Interviewer: The target is a bacterial WbqC family protein: MKVAIMQPYFFPYIGYFQLLNEVDTFVIYDDIEYTKKGWINRNRLQLNGKEFMFTLPLKKASDYLPVNQRELANSWVKDKNKLLNKISSTYQNAPYFETVWPLVVNIFNCTHINLFDFIFNSITELTKWFNIQTNLVVSSSLKYNSELKAHDKVINLCQALNTIEYINPIGGLELYNKQDFINNDLKLTFINPILKSYSQSATPFLSHLSILDVIMYNSHEEVKRIINEDFELL

The starting nanobody, numbered sequentially like the target, is: QVQLQESGGGLVQAGGSLRLSCTTSGFTISDYAGSWFRQAPGEEREFVGRIGLYSGDTRYADSVKGRFTISRDNAKNTFYLQMNSLKTEDTAVYYCAAINEALFSIYWGQGTQVTVSS

Co-folded model of the target and the binder:
């Protein structure tokens, strides 16, 4: 059994789904502190060939509250409509807009006010859209020591799931080493996306955008192929 | 095209100081953690320190704690490594890296030589 453990990200980069698809169980942290200026509630799209950041607005709250105790701002209903208008203006001429737009509207019209629940719904809908069979698990539903840090927390979660392999994004190479995992009867693997440009309206091509840009400019079958194939394991 | 370029290396006496800069092009550093690594001849590349997305989110290797300070200036698209109380064992090629785990990416600079004489 293979496991990955990640923060909840709203419309994440395609590597998130490559990782999600590569494991049997994908654990999503709901009980960690919200990461200021991270990717939990924001991501990048392109507008007229230029990058722009879209953000889920949050109620003002302590930086120490976990993600599952944060809420969307009272202004979200109005902000949502403005953001949907901006997204449609950006992508109305993209090849797959008409196919993808109902999915986007459905996700944005989710009625959850809780930040984690809102983002978890988006991940679930996208996972379903890609026909990914992976078991999604919320970290707070597991019996693990949430006070542990770094690789000790990851190892503890893997043990709680009785897993034998943990897969991490390539950016974590300096945080973990394979011998520490072997000493705990675990195999550590890293996933590294192999990015190819696609026919995007931006010139020059903007890489590392939200999955939303990818599904607008690539067929459903091509996106599924990228998720299954366009990476390496180390 | 993505590029990281280190500068500020050179020859310095033991006990001295240097400030390295890592200037990026082809992307903005606001979404990236900055890391510094070093490699002496015949040795593996060694972690020196990291700065996260905001100032104050720093971590250092034990060998450099209290002597080295990492900072960032997002307006200048630049990461910095301030090296104080330099020792001869700090002699190495220093590399910067830009890391974003959420984007599954790591970009490397080309390196700059630091030589500490006794």
């Amino acid at each position: 059994m293979k496991v990955a453990i990640m923060q909840p990200y709203f419309f994440p980069y395609i590597g998130y789904f490559q990782l999600l698809n590569e494991v049997d169980t994908f654990v999503i942290y709901d009980d960690i502190e919200y990461t200021k200026k991270g990717w939990i509630n924001r991501n990048r799209l392109q507008l007229n060939g230029k990058e722009f950041m879209f953000t889920l607005p949050l109620k003002k709250a302590s930086d120490y509250l976990p993600v599952n105790q944060r809420e969307l701002a009272n202004s979200w209903v109005k902000d949502k409509n403005k953001l949907l208008n901006k997204i449609s203006s950006t992508y109305q001429n993209a090849p797959y807009f008409e196919t993808v737009w109902p999915l986007v509207v459905n996700i944005f019209n989710c009625t959850h006010i809780n930040l984690f629940d809102f983002i978890f719904n988006s991940i679930t809908e996208l996972t379903k859209w890609f026909n990914i069979q992976t078991n999604l698990v919320v970290s707070s539903s597991l019996k693990y020591n949430s006070e542990l840090k770094a690789h000790d927390k990851v190892i503890n979660l893997c043990q709680a799931l009785n897993t034998i392999e943990y897969i991490n994004p390539i950016g974590g190479l300096e945080l973990y080493n394979k011998q520490d995992f072997i000493n705990n009867d675990l195999k550590l693997t890293f996933i590294n996306p192999i990015l190819k440009s696609y026919s995007q309206s931006a010139t020059p091509f903007l890489s590392h955008l939200s999955i939303l840009d990818v599904i607008m400019y690539n067929s459903h079958e091509e996106v599924k192929r990228i998720i299954n194939e366009d990476f390496e394991l180390l | 095209q993505v590029q990281l370029q280190e500068s500020g290396g050179g020859l310095v006496q033991a006990g001295g100081s240097l400030r390295l800069s890592c200037t990026t092009s082809g992307f903005t550093i606001s979404d990236y953690a900055g890391s510094w690594f070093r490699q002496a001849p015949g040795e593996e590349r060694e972690f020196v320190g990291r700065i996260g997305l905001y100032s104050g989110d720093t971590r250092y290797a034990d060998s450099v704690k209290g002597r080295f300070t990492i900072s960032r200036d997002n307006a200048k698209n630049t990461f910095y490594l301030q090296m104080n109380s330099l020792k001869t064992e700090d002699t190495a090629v220093y590399y910067c890296a830009a890391i974003n785990e959420a984007l599954f990416s790591i970009y490397w600079g080309q390196g700059t030589q630091v030589t500490v004489s006794s």

All binding outcomes here are predictions drawn from computed structures of the complex, and neither is measured.

The first candidate has L103A in the binder's CDR3. Is predicted binding weaker or stronger?

Designer: Far weaker. The binder's L103 rests against target W39 and H208, and with alanine there is no reliable placement of the nanobody. A methyl group probably cannot cover those rings as leucine does. The starting design remains the parent sequence.

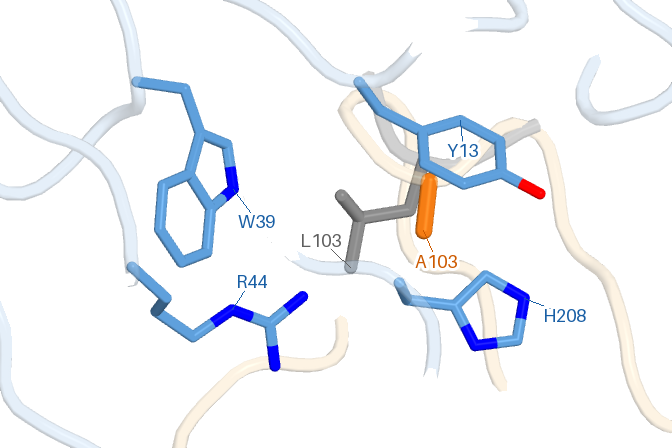
L103A is shown with target Y13, W39, R44 and H208, with the old side chain gray, the new one orange and target residues blue. Dashes in these pictures mark polar contacts in a single prediction; a bond that most other predictions lack is treated as absent in the text.

Interviewer: Tell me whether I29F, in CDR1, leaves modeled binding better or worse than the parent sequence's.

Designer: Better. Neither isoleucine nor phenylalanine keeps a steady contact with the target, so the contacts don't explain the gain. The larger ring might help support the loop's shape. I29F is carried forward.

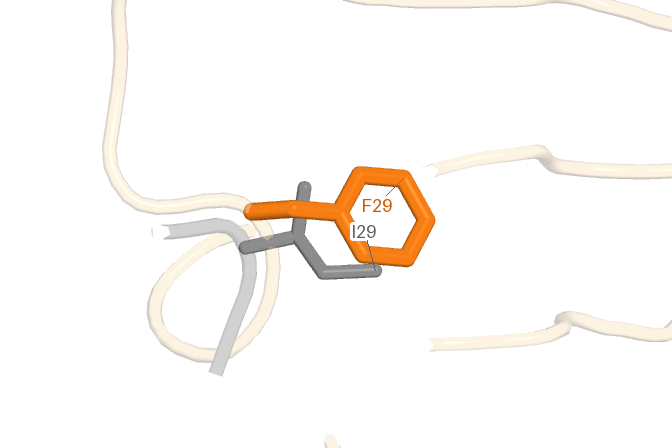
I29F is shown with no target residue close enough to be drawn.

Interviewer: Should the candidate with R50K in CDR2 and E101H in CDR3 be considered a downgrade?

Designer: No, it is predicted to be essentially a lateral move. Lysine keeps the positive charge and the salt bridge that arginine makes with target E174, and also packs against that residue. The binder's E101 lies against target G171, whereas histidine only grazes target P169. The pair seems tolerated but brings no advantage, so neither substitution is kept.

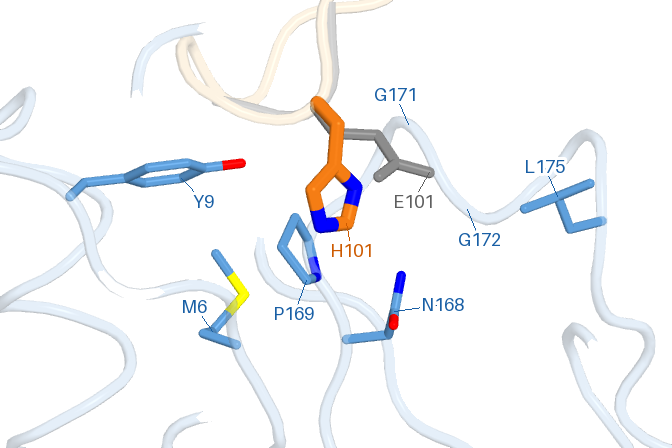
E101H is shown among target residues including N168, P169, G171, G172 and L175.

Interviewer: Would the candidate with F104V, in CDR3, bind less well than the parent sequence?

Designer: Yes, far less well, by the prediction. The binder's F104 sits in a largely hydrophobic pocket formed by target M6, Y13, G15, Y16, L19, P169, I191 and P193. With valine, no convincing complex emerges. Valine is hydrophobic too, but is probably too short to fill that space. F104 stays.

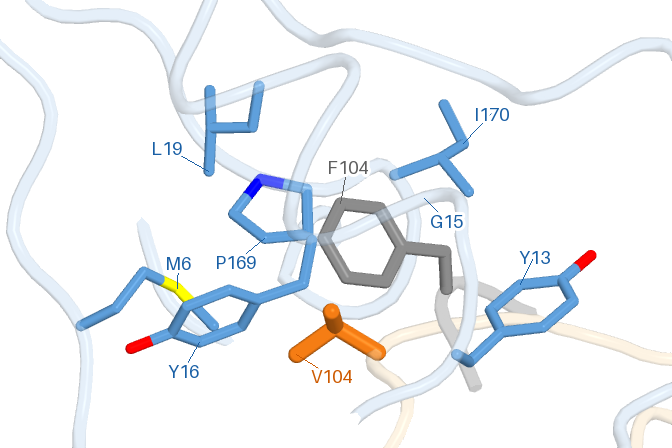
F104V is shown with target M6, Y13, G15, Y16, L19, P169 and I170.

Interviewer: Tighter or looser binding after E101M and L103H together in CDR3?

Designer: Much looser is the prediction. In the parent sequence, E101 meets target G171, and L103 nestles against target Y13, W39 and H208. With both replaced, the binder's position becomes uncertain. A polar histidine may suit that aromatic patch poorly, which would agree with the sensitivity seen in L103A, but the methionine could contribute too. Both are dropped.

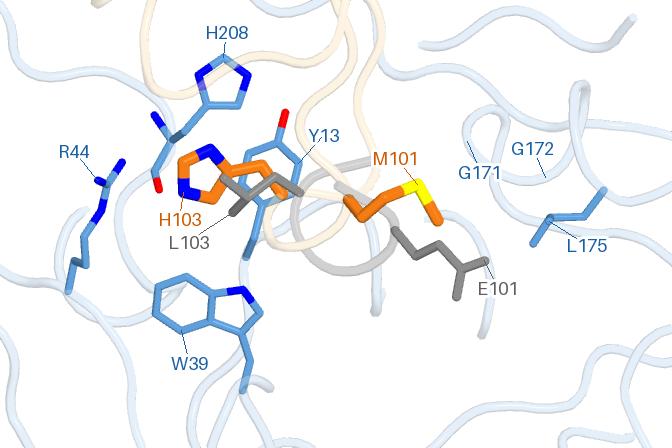
L103H and E101M are shown with target residues including Y13, W39, G171 and H208.

Interviewer: Is D31S, in CDR1, expected to increase affinity for the target?

Designer: No, a large decrease is expected. The binder's D31 touches target W39 and forms a salt bridge with target R44, while the serine candidate has no dependable binding arrangement. Serine gives up the charge and presumably offers too little surface to make up for it. The parent sequence is unchanged.

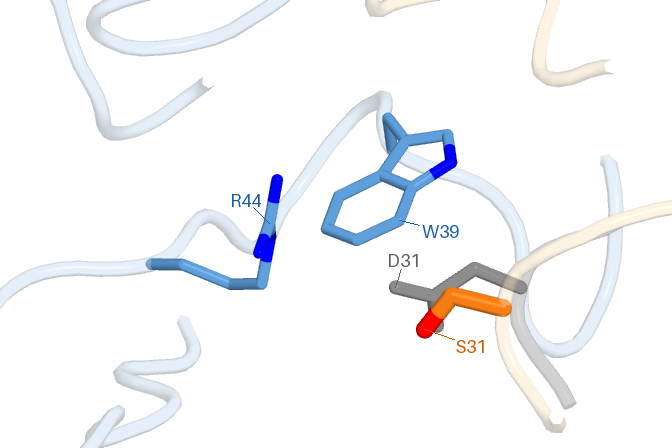
D31S is shown beside target W39 and R44.

Interviewer: Weaker or stronger: the binder with N100P and F104Y in CDR3?

Designer: Far weaker, as modeled. The binder's N100 only brushes target W39, while F104 occupies the hydrophobic pocket. After the substitutions, the nanobody cannot be placed with confidence. Tyrosine may bury a hydroxyl without a good partner, and proline may distort the loop by restricting its backbone. This candidate cannot separate those effects, and neither substitution is kept.

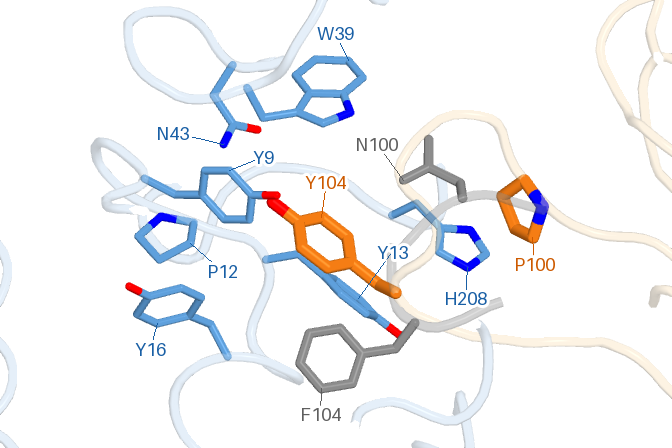
F104Y and N100P are shown with target residues including Y9, Y13, Y16 and W39.

Interviewer: Tell me whether Y54D and G56D, both in CDR2, leave binding better or worse.

Designer: Better, according to the prediction. The binder's Y54 has no lasting target contact, but aspartate there lies against target K37 and forms a salt bridge with it. Binder position 56 makes no steady contact before or after. The new charge pair is a plausible explanation, although neither substitution is seen alone. Both join I29F in the parent sequence.

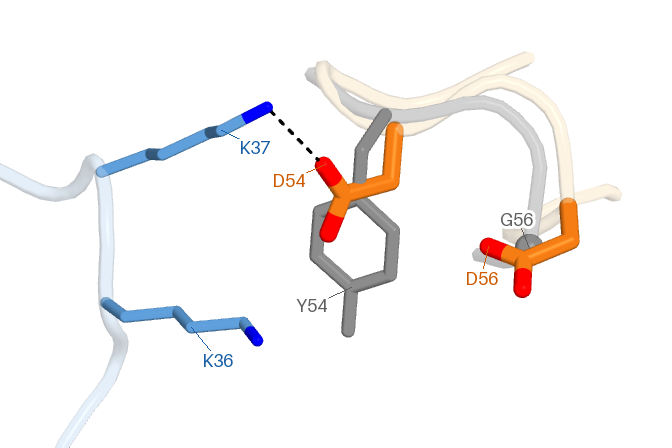
Y54D and G56D are shown with target K36 and K37.

Interviewer: Should we regard S105I, in CDR3, as a downgrade from that parent sequence?

Designer: Yes, a predicted downgrade. The binder's S105 lightly touches target I170, G171 and H208. Isoleucine presses against H208, and binder N100 gains contact with target W39. However, packing is lost between binder R50 and target E174, binder E101 and target G171, and binder L103 and target W39. The bulkier, branched side chain seems to shift the surrounding interface, so serine stays.

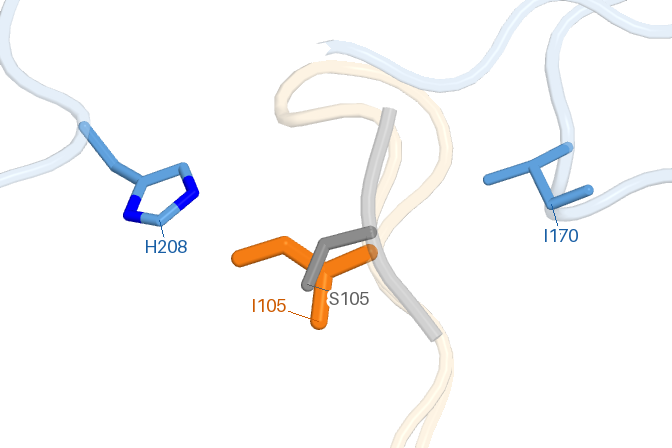
S105I is shown next to target I170 and H208.

Interviewer: Would a candidate with D31P in CDR1 and D54E in CDR2 bind less well?

Designer: Yes, it is expected to bind less well. Proline leans on target W39 but gives up the aspartate's salt bridge to target R44. Glutamate at binder position 54 preserves both the packing and the salt bridge with target K37. Elsewhere, binder L103 loses contact with target W39. The contacts cast more suspicion on proline, without isolating it. Both substitutions are discarded.

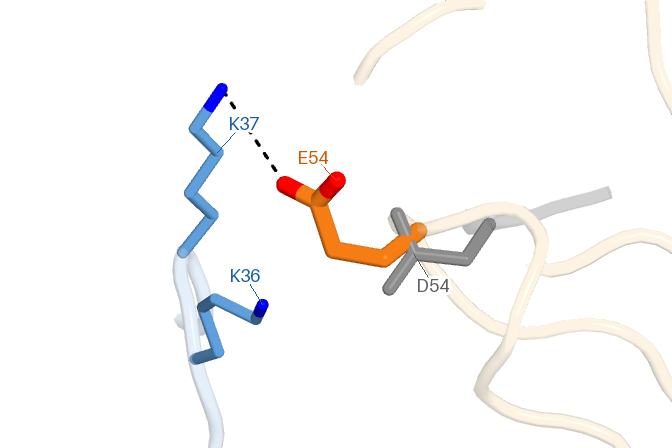
D54E is shown with target K36 and K37.

Interviewer: Tighter or looser binding after A102M in CDR3?

Designer: Far looser in the model. Methionine contacts target Y9 and W39, just as alanine does, but other interactions suffer. The binder's framework S35 loses its hydrogen bond to target E174, and binder E101 and L103 come away from target G171 and W39, respectively. There may be room here for only a small side chain, with a longer one pushing the binder outward. A102 is retained.

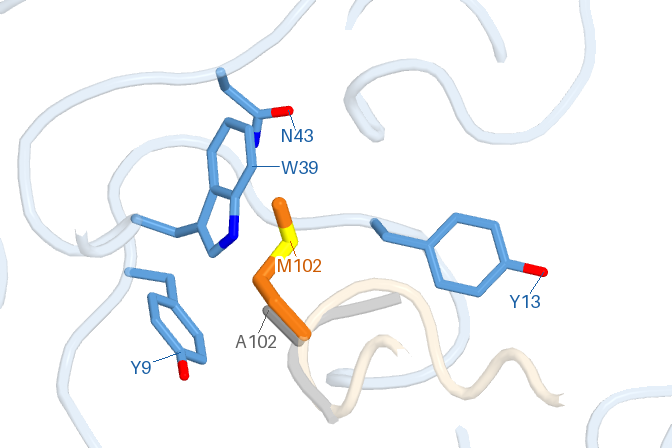
A102M is shown with target Y9, Y13, W39 and N43.

Interviewer: Is F104M, in CDR3, expected to increase affinity?

Designer: No, a steep decrease is expected. Phenylalanine reaches across the target pocket, touching M6, Y16, I191 and their neighbors, whereas the methionine candidate finds no trustworthy bound position. A flexible hydrophobic chain is apparently a poor replacement for a broad, rigid ring. The parent sequence keeps F104.

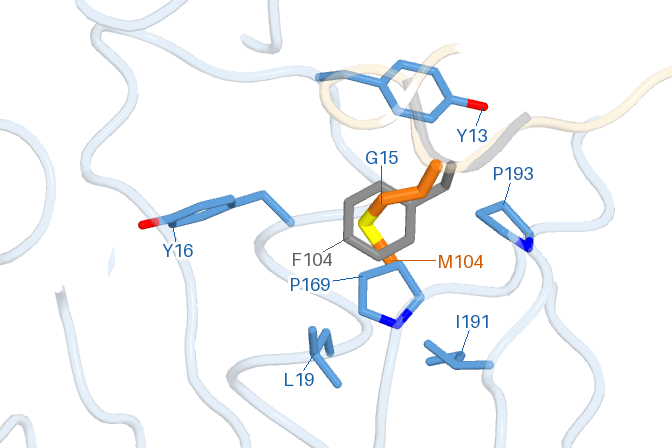
F104M is shown with target Y13, G15, Y16, L19, P169, I191 and P193.

Interviewer: Is the binder weaker or stronger with A102L in CDR3?

Designer: It is predicted to bind far more weakly. Alanine tucks against target Y9 and W39, and leucine leaves the complex too uncertain for its contacts to be read. Together with A102M, this suggests that the space beside those aromatic rings is too tight for extra hydrophobic bulk. Alanine stays.

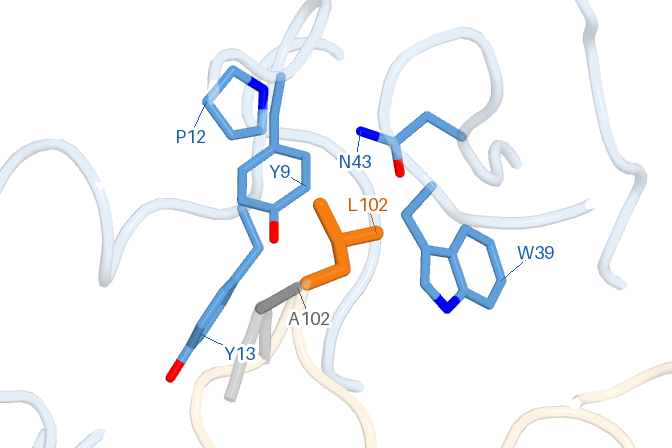
A102L is shown with target Y9, P12, Y13, W39 and N43.

Interviewer: Tell me whether D31Y in CDR1, together with I99S in CDR3, leaves binding better or worse.

Designer: Far better, the prediction says. Tyrosine trades the aspartate's salt bridge with target R44 for packing against target W39, R44, E51 and M53, plus a hydrogen bond to E51. The binder's I99 simply rests against target G171 and E174. Serine keeps the G171 contact and forms hydrogen bonds to that residue's backbone and to E174.

Binder E101 and I106 also gain contacts with target L175 and L173, respectively, while binder S35 loses its hydrogen bond to target E174 and binder L103 leaves target Y13. A broad ring seems to suit one patch and a small hydroxyl the other, though the credit cannot be divided. Both enter the parent sequence.

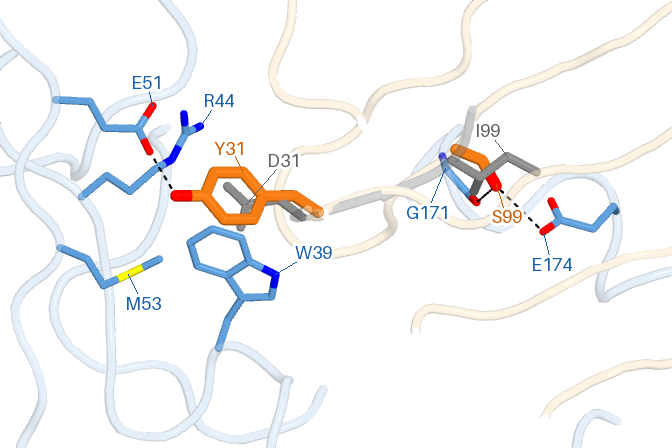
D31Y and I99S are shown with target W39, R44, E51, M53, G171 and E174.

Interviewer: Should the candidate with F104M and S105Q in CDR3 count as a downgrade?

Designer: Yes, a large downgrade in predicted binding. Methionine sits in the pocket but lacks phenylalanine's contacts with target M6, Y16 and I191. Glutamine packs against target H208 and forms a hydrogen bond with it, where serine only skims the surface. Binder Y31 loses its packing with target E51, as does binder E101 with target L175. Since F104M alone fares badly in an earlier parent sequence, it is the likelier cause. Neither is kept.

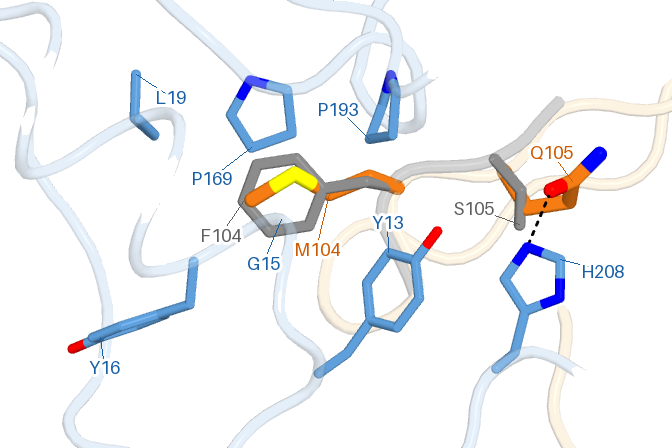
F104M and S105Q are shown with target residues including Y13, Y16, L19, P169 and H208.

Interviewer: Are S99K and S105H, both in CDR3, expected to increase affinity?

Designer: No, a decrease is expected. Lysine gives up serine's hydrogen bonds to target G171 and E174 and hardly reaches target L175. Histidine replaces a light touch on target H208 with packing and a hydrogen bond. Binder Y31 gains a backbone hydrogen bond with target W39, and binder L103 regains target Y13.

Against that, binder D54 loses its salt bridge to target K37, and binder E101 loses its hydrogen bond to target N168 and its contact with target G171. The two larger side chains may displace more than they add, so the parent sequence stands.

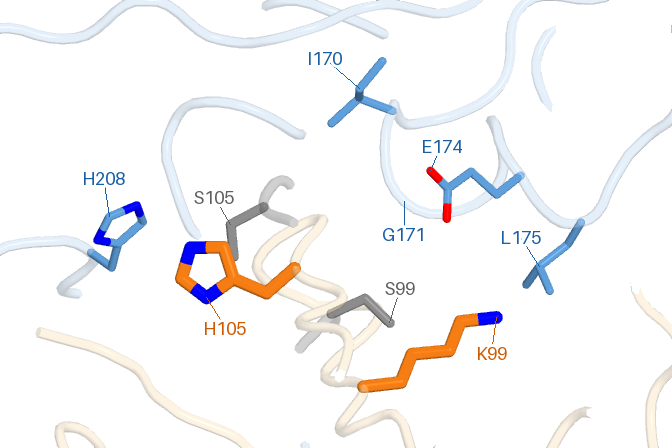
S99K and S105H are shown with target I170, G171, E174, L175 and H208.

Interviewer: Which candidate is best overall?

Designer: The one carrying I29F, D31Y, Y54D, G56D and I99S. It is predicted to bind far better than the starting design, and its interface is modeled with confidence.

Its sequence is: QVQLQESGGGLVQAGGSLRLSCTTSGFTFSYYAGSWFRQAPGEEREFVGRIGLDSDDTRYADSVKGRFTISRDNAKNTFYLQMNSLKTEDTAVYYCAASNEALFSIYWGQGTQVTVSS

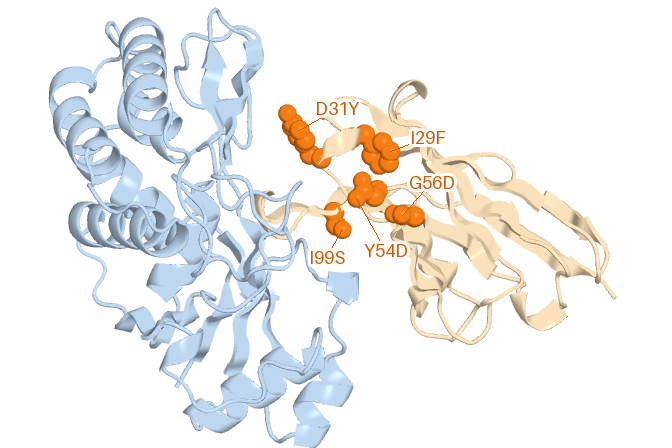
The whole final complex is shown with the target pale blue, the binder pale orange and the side chains that differ from the start as orange spheres.

Interviewer: What does this target want from a binder?

Designer: The predictions favor a closely fitted hydrophobic stretch in CDR3. That means phenylalanine at binder position 104 for the pocket around target Y13, Y16 and L19, leucine at 103 against target W39 and H208, and a small alanine at 102 beside target Y9 and W39.

Around that core, they favor an aromatic Y31 on the binder, spanning target W39, R44, E51 and M53, together with a small polar S99 that bonds to target G171 and E174. They also favor complementary charges, with an acidic residue at binder position 54 facing target K37 and a basic one at 50 facing target E174. The binder's Y31, S99 and D54 all come from paired substitutions, so their individual worth is uncertain, and its F29 helps without a steady target contact.

The predictions argue against replacing the binder's F104, shortening L103, enlarging A102 or putting serine at 31. Bulk at binder position 105 also deserves caution: every candidate that adds it gains contact with target H208, yet loses contacts elsewhere and is predicted to bind less well.